Target, odorant-binding protein 5 from Osmia: MAVAINAEPDDVYLDLMKDQLIHCAKKNGLTEKTPKEIFYNELERGEEKASCLVECTMKLRSFIKDSKINLDNVQEFLKIVHADEPDLLKQKQKTAVDCFDKVKDIDGCKMAFSYVKCFMEN

Starting binder, a nanobody of 120 residues: EVQLAESGGGLVEPGGSLRLSCAASGRTSGIYAMGWGRQAPGKQRELVATISLRGRTKYVDSVKGRFTISRDNAKNTVYLQMNSLKPEDTAVYYCNAKLVPPDFTKVDSWGQGTQVTVSS

Structure prediction before any mutation:
């Protein structure tokens, strides 16, 4: 089986959430920068100084409900995006569950940040 | 909303080649795959080639080896190179974009189509 890959793996999800990132960036006073710059600058700030950018973005994508990660919606998103990549889908679905377990005692903006950081790094 | 503009159709002899282009504009965020479908007279539209954001391609068997889909991510443009064309390839060819909206209602967006006619 031959696989042609033209885009950076981590950039796929940022491209898909671009409108939500831009909207939430404006709400957090983060203007004049690209969505990619905004996101990676947030990651550099670390968990303790995380803004609500990631939580806002995830809420707009329905990945957070009742202050918790909506794992069912995360899994449905992965099934849609990776429908033609079954091995990658299985890998990403496992990561989504593992990262959910890691944020069990964190709330709000830190929870969203830590979940996304875990998912992107694994 | 996303707008899809096809070009490159026309009349060609059997064995000939055509290159179709499709540019996506408007709200293009959320597009995770693009492709080409075709609809021959009296038949249902069929998806013949797709390409993902990661560049993974898929083809129906009837065009495999003859058609090549490619993508220019910088221009939000997808191409279909059609070689060794047969009369059976005669159809209106439609650009397709697959989107994942926040409410997870699956959305396929289709262009207006471009006619390809393979005839002596």
């Amino acid at each position: 089986m031959a696989v042609a890959i033209n885009a950076e793996p981590d950039d796929v999800y940022l491209d898909l959430m671009k409108d939500q990132l831009i909207h939430c960036a404006k709400k957090n006073g983060l203007t004049e920068k690209t969505p990619k710059e905004i996101f990676y600058n947030e990651l550099e700030r670390g968990e303790e100084k995380a803004s609500c950018l990631v939580e806002c973005t995830m809420k707009l994508r329905s990945f957070i409900k009742d202050s918790k990660i909506n794992l069912d919606n995360v899994q449905e998103f992965l099934k849609i995006v990776h429908a033609d990549e079954p091995d990658l889908l299985k890998q990403k679905q496992k990561t989504a569950v593992d990262c959910f377990d890691k944020v069990k005692d964190i709330d709000g903006c830190k929870m969203a940040f830590s979940y996304v950081k875990c998912f992107m790094e694994n | 909303e996303v707008q899809l503009a096809e070009s490159g159709g026309g009349l060609v002899e059997p064995g000939g080649s055509l290159r179709l282009s499709c540019a996506a504009s408007g709200r293009t965020s959320g597009i995770y795959a693009m492709g080409w479908g075709r609809q021959a007279p009296g038949k249902q539209r069929e998806l013949v080639a797709t390409i993902s954001l990661r560049g993974r391609t898929k083809y129906v068997d009837s065009v495999k080896g003859r058609f090549t889909i490619s993508r220019d991510n910088a221009k939000n443009t997808v191409y279909l190179q059609m070689n060794s064309l047969k009369p059976e390839d005669t159809a209106v060819y439609y650009c397709n974009a697959k989107l994942v909206p926040p409410d997870f209602t699956k959305v396929d967006s289709w262009g207006q189509g471009t006619q390809v006619t393979v005839s002596s």

The site was largely helical. Target residues V12, L16, F63, F77, I80 and V81 offered hydrophobic surface, alongside the basic R61 and the acidic D10, D84 and E85. At the start, the binder's CDR1 lay against target K18, D19, I80 and V81, CDR2 spanned from V12 and L16 to D84 and E85, and CDR3 covered the surface from R61 to I80. Both chains are numbered sequentially, without an antibody scheme.

Every structure and binding outcome described here was computed, not measured. Each variant was built on, and compared with, the best design so far, called the reference.

Under the Y32G/L53H/R56G variant, interaction with the target was predicted to be strongly disfavoured. Binder Y32 had rested on target I80 and V81, L53 on V12 and L16, and R56 on D84. No reliable pose emerged, plausibly because the glycines removed side chains from the interface while histidine put a polar ring on a hydrophobic patch.

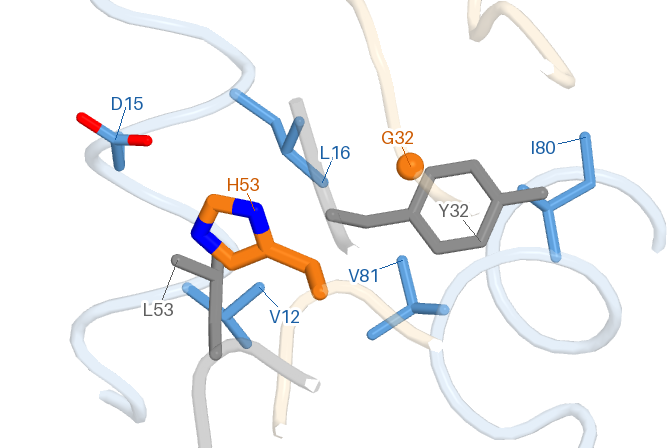
L53H and Y32G near target V12, L16, I80 and V81, with old side chains gray, new ones orange and target residues blue. The close-ups each come from a single predicted structure, whose polar contacts are dashed; the text goes by what most predictions agree on, which may be fewer bonds.

The binder with P101L/K106P was predicted to outbind the reference by far, and replaced it. K106 had lacked a steady contact, whereas P106 packed against target I80 and may also have stiffened CDR3. Binder residue 101 only grazed target R61 before and after. Elsewhere, binder R54 exchanged its salt bridge to target E85 for one to D10 and a hydrogen bond to Y13, and binder S29 moved its hydrogen bond from target D19 to the L16 backbone.

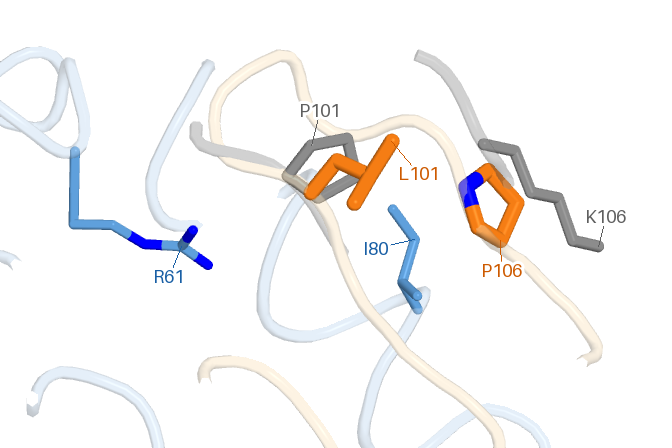
K106P and P101L with target R61 and I80.

In silico, I31R/S52T/P102F lowered affinity sharply and left no dependable pose. The original residues had made only glancing contact: I31 with target L16, S52 with E85, and P102 with Q20 and L60 to S62. Those contacts did not explain the loss, though phenylalanine may have crowded or reshaped the CDR3 turn.

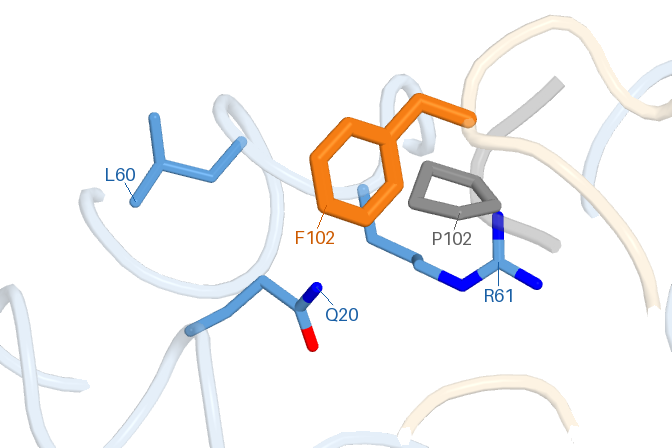
P102F beside target Q20, L60 and R61.

S29H/Y32S/V100Q yielded a binder expected to grip the target far less firmly. S29 had hydrogen-bonded to the target L16 backbone, Y32 had covered L16, I80 and V81, and V100 had sat on F77, I80 and V81. The variant could not be placed with confidence, and polar replacements at 32 and 100 probably suited this nonpolar surface poorly.

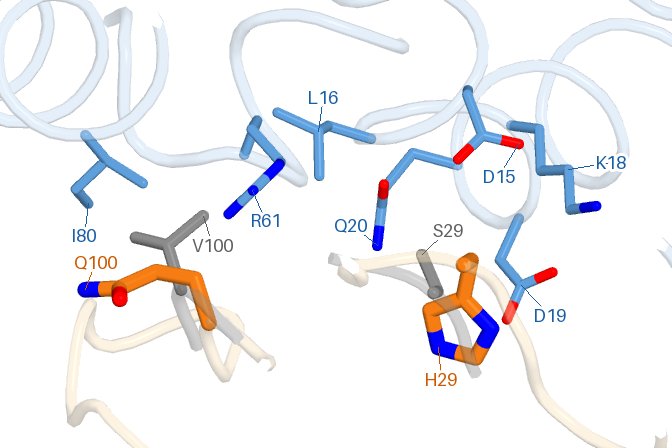
S29H and V100Q among target L16, D19, R61 and I80.

With V100A/P102F, the modelled interaction was heavily disfavoured, and the pose was again uncertain. Alanine would fill less of the space that V100 had occupied against target F77, I80 and V81. However, P102F, near target R61, had already appeared in a poor variant and could equally have been responsible.

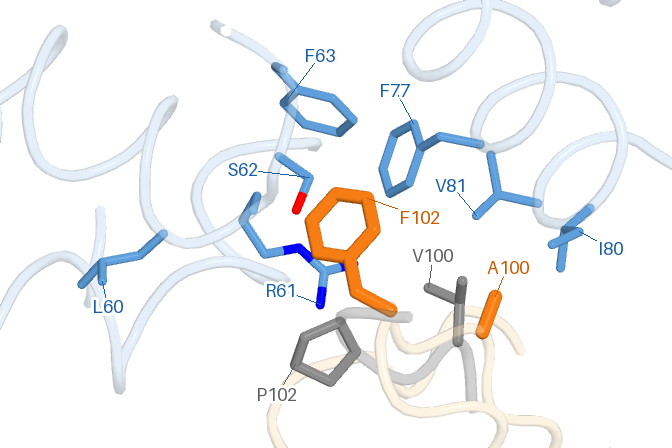
V100A and P102F laid onto the reference pose, near target R61, F77, I80 and V81.

The binder with G30D/I31V/Y32H fell far short of the reference in predicted binding. D30 formed a salt bridge with target R61 where glycine had only brushed L16, and V31 stayed as marginal as I31. H32 kept target L16 and I80 but lost V81, and binder S29 let go of the L16 backbone. The new charge pair apparently could not make up for a poorer CDR1 fit.

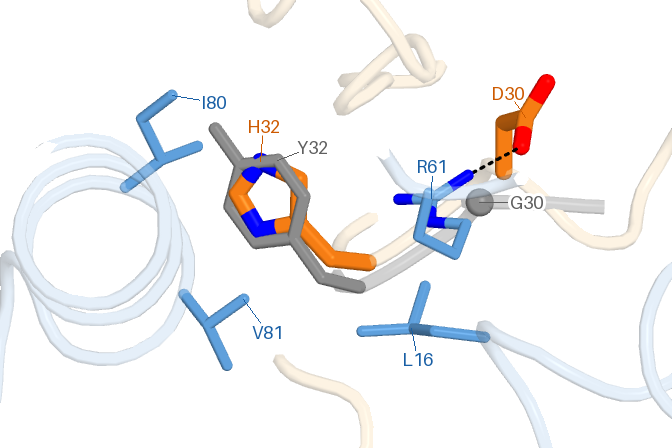
Y32H and G30D with target L16, R61, I80 and V81.

R54K/V100I/F104V left computed affinity about the same, and the reference was kept. K54 paired with target E85, giving up arginine's contacts with D10, Y13 and L88 but also its closeness to the like-charged K92. I100 lost target V81 and gained a backbone hydrogen bond to R61, while V104 held N73, E76 and F77 without reaching S62 or F63. New backbone bonds from binder L101 and P102 to target R61 and S62 may have offset the losses.

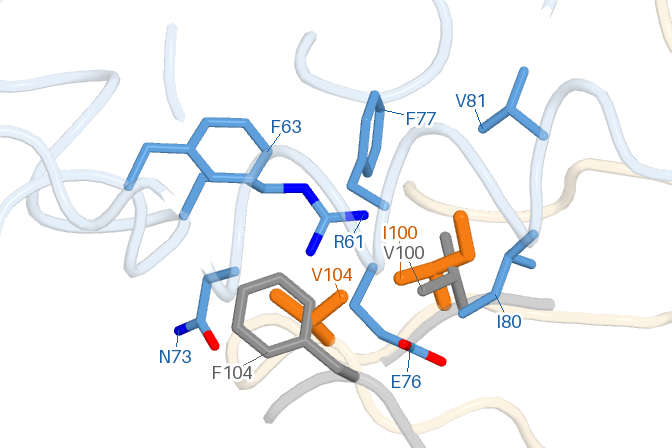
F104V and V100I against target R61, F63, N73, F77 and I80.

S52N/L101Y/V107T gave a binder predicted to hold the target more firmly, and it became the reference. S52 had scarcely reached target E85, but the longer asparagine hydrogen-bonded to it, a neutral amide being a good partner for a carboxylate. Binder R56 also gained a salt bridge to E85, and P102 settled onto target R61. Y101 still only skimmed R61 and residue 107 made no steady contact, so N52 was the likeliest contributor, though it was not tested alone.

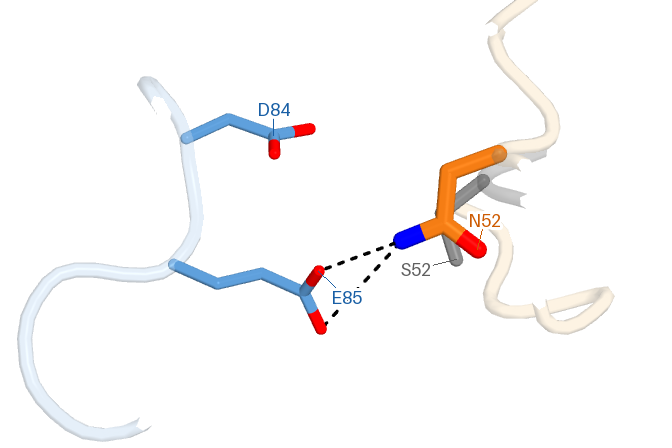
S52N beside target D84 and E85.

Under S29E/R54Y/V100I, predicted binding was much weaker, with no trustworthy pose. Glutamate put a negative charge where S29 had touched the acidic target D19, and tyrosine could not reproduce the salt bridge from R54 to target D10. V100I, at target F77 and I80, had been tolerated in an earlier combination, making it the lesser suspect.

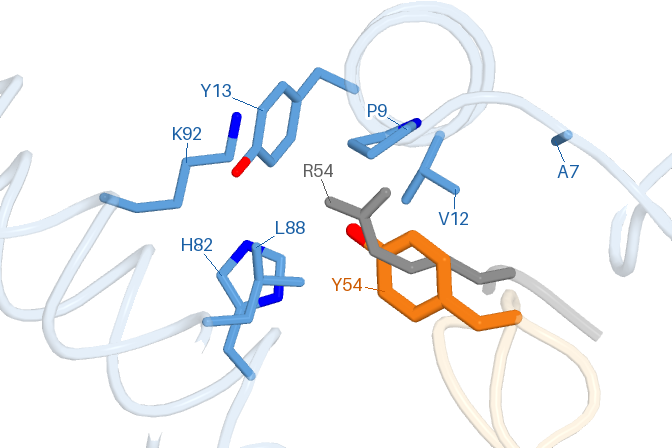
R54Y among target V12, Y13, H82, L88 and K92.

The binder with R27K/Y32R/K58L was expected to underperform the reference by a wide margin, and it found no convincing pose. R27 had made no steady contact, but K58 had hydrogen-bonded to the target D84 backbone, which a leucine side chain cannot do. Arginine at 32 also brought a charge to the hydrophobic target L16, I80 and V81, a probable mismatch.

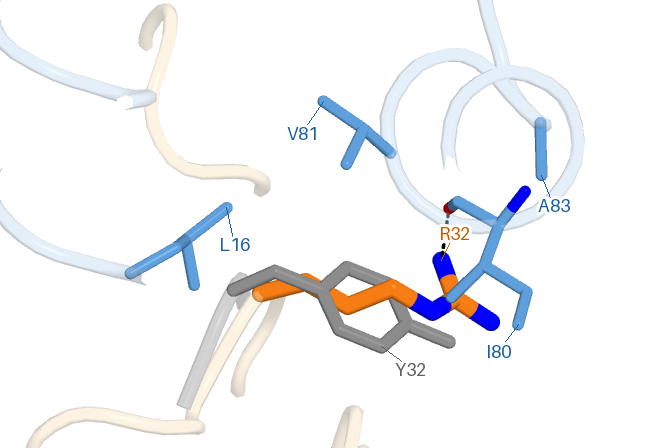
Y32R facing target L16, I80 and V81.

In silico, N52S/L99I/F104V reduced affinity. Returning to serine removed the hydrogen bond to target E85, and V104 lost phenylalanine's contacts with target S62, F63 and I80. Binder residue 99 made no steady contact in either form. Since F104V had earlier been part of a neutral variant, the result pointed tentatively to position 52.

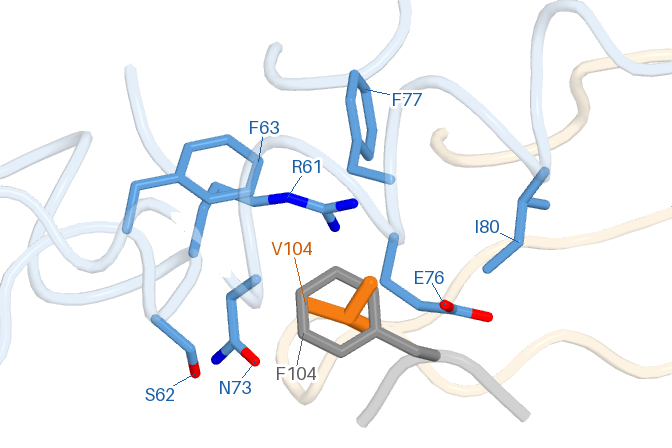
F104V with target S62, F63, N73, F77 and I80.

Y32H/N52R/L53V produced a binder with a much looser predicted grip. Of the target residues under Y32, histidine retained only I80, and V53 kept V12 but no longer reached Y13 or L16. R52 traded the hydrogen bond to target E85 for a salt bridge to D84, while binder R54 lost target D10 and Y13. Thinner hydrophobic packing probably outweighed the new charge pairing.

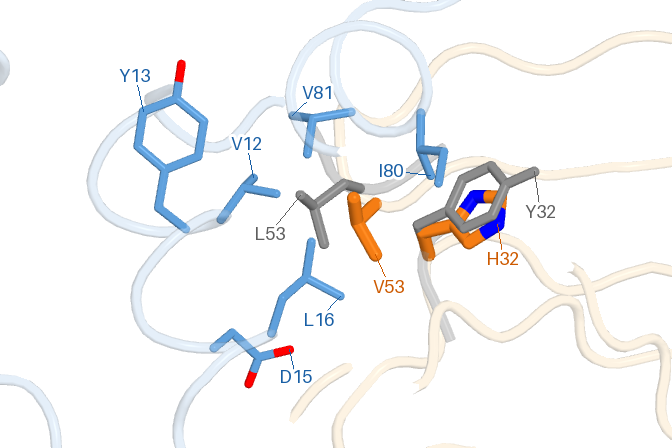
L53V and Y32H near target V12, Y13, L16, I80 and V81.

Under the N52M/P102S/F104I variant, the computed interaction was strongly disfavoured. Methionine made no hydrogen bond to target E85, and binder R56 lost its salt bridge there too. S102 bonded to the target S62 backbone but no longer packed on R61, and I104 gave up target S62 and I80. Weaker anchoring of both CDR2 and CDR3 was a plausible cause.

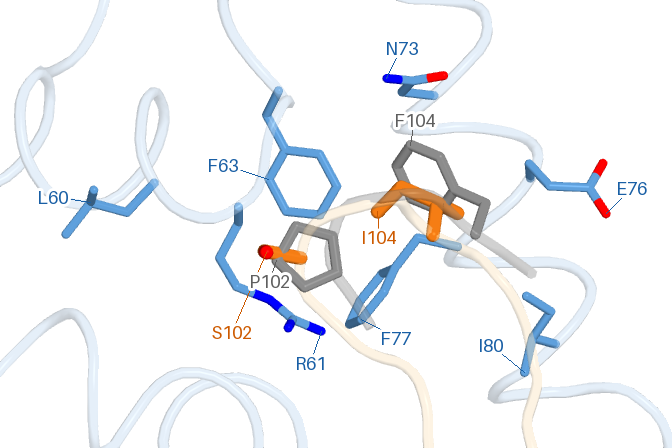
F104I and P102S with target R61, F63, N73 and F77.

The binder with Y32F/N52D/R54K trailed far behind the reference in predicted binding. F32 preserved tyrosine's packing on target L16, I80 and V81, which suggested that the trouble lay in CDR2. There, D52 set a negative charge next to target E85 in place of a hydrogen bond, and K54 kept V12 but lost D10, Y13 and L88.

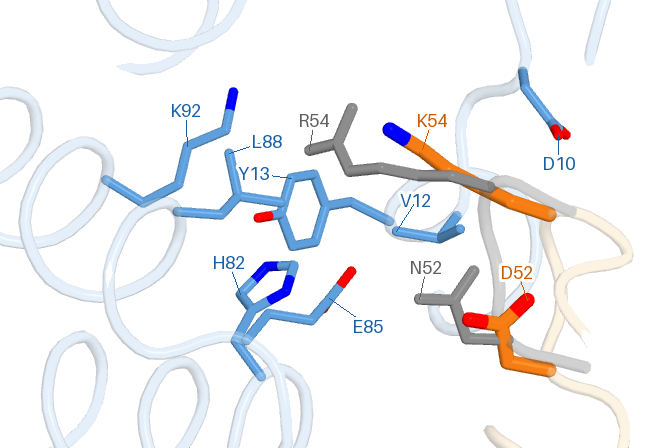
R54K and N52D among target D10, V12, Y13, E85 and L88.

I31L/Y101W/F104L raised computed affinity, and the variant became the reference. L31 and W101 touched target L16 and R61, respectively, as lightly as their predecessors had, and L104 kept target N73, E76 and F77 while releasing S62, F63 and I80. The substituted side chains thus did not explain the gain. It may have come from better seating of the loops, since binder G30 and P102 gained backbone hydrogen bonds to target L16 and S62.

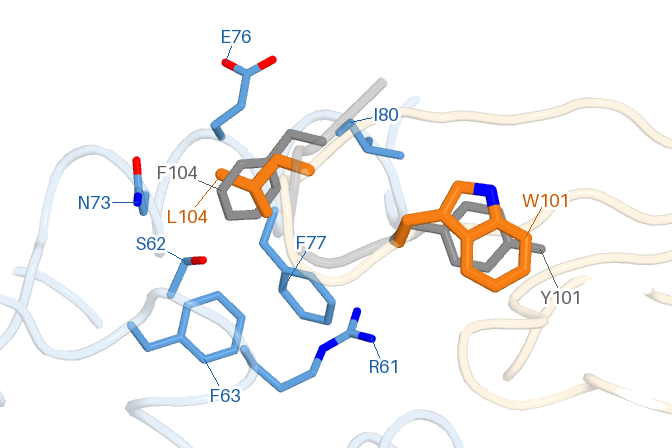
F104L and Y101W near target R61, F63, N73, E76 and F77.

G30D/N52L/L104V yielded a binder predicted to hold on far less firmly, with no reliable pose. Aspartate may have disturbed the backbone hydrogen bond between G30 and target L16, and leucine could not replace the bond from N52 to target E85. Valine shortened the side chain lying on target N73, E76 and F77, although it had been tolerated there once before.

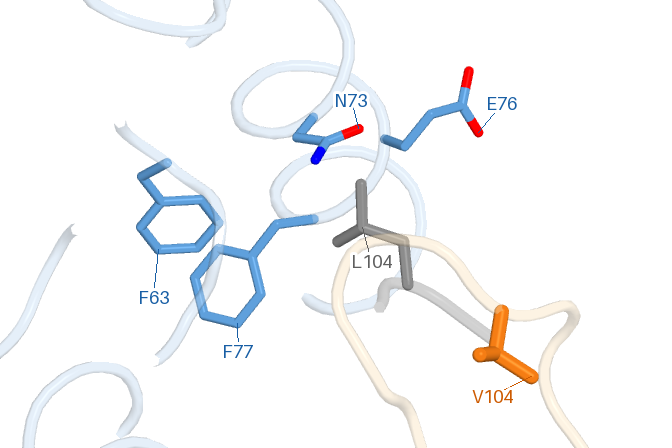
L104V beside target F63, N73, E76 and F77.

The best design overall was the I31L/Y101W/F104L variant. It differed from the start by I31L/S52N/P101W/F104L/K106P/V107T, had a confidently modelled interface and was predicted to bind far better.

Final sequence: EVQLAESGGGLVEPGGSLRLSCAASGRTSGLYAMGWGRQAPGKQRELVATINLRGRTKYVDSVKGRFTISRDNAKNTVYLQMNSLKPEDTAVYYCNAKLVWPDLTPTDSWGQGTQVTVSS

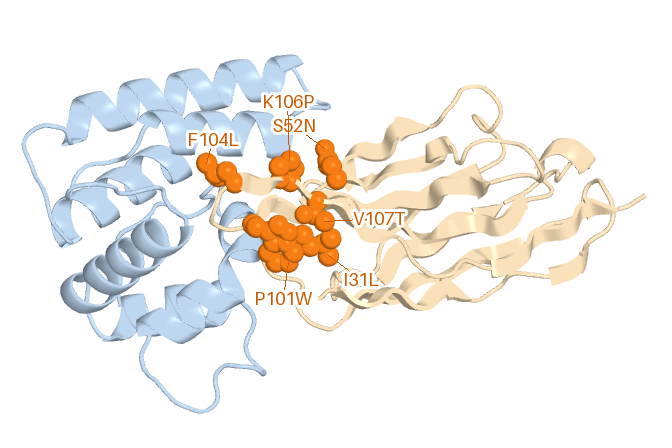
The whole final complex, with the target pale blue, the binder pale orange and side chains that differ from the start as orange spheres.

Because substitutions always came in groups, the preferences at single positions were inferences. The predictions favoured hydrophobic cover of the target helices: tyrosine at binder position 32 over L16, I80 and V81, leucine at 53 over V12, Y13 and L16, valine or possibly isoleucine at 100 over F77 and I80, and proline at 106 on I80. At 104, leucine served against target F77, so an aromatic ring was not required. They also favoured S29, G30 and P102 in the binder, which hydrogen-bonded to the backbone at target L16 and S62. For the target's acidic residues, the preferred binder partners were N52 and R56 at E85, R54 at D10, and K58 at D84.

The changes to avoid, by the same predictions, were small, polar or charged replacements at binder positions 32 and 100, a shorter or more polar residue at 53, aspartate at 30, phenylalanine at 102, and loss of the asparagine at 52. A new salt bridge did not rescue variants that also gave up hydrophobic packing.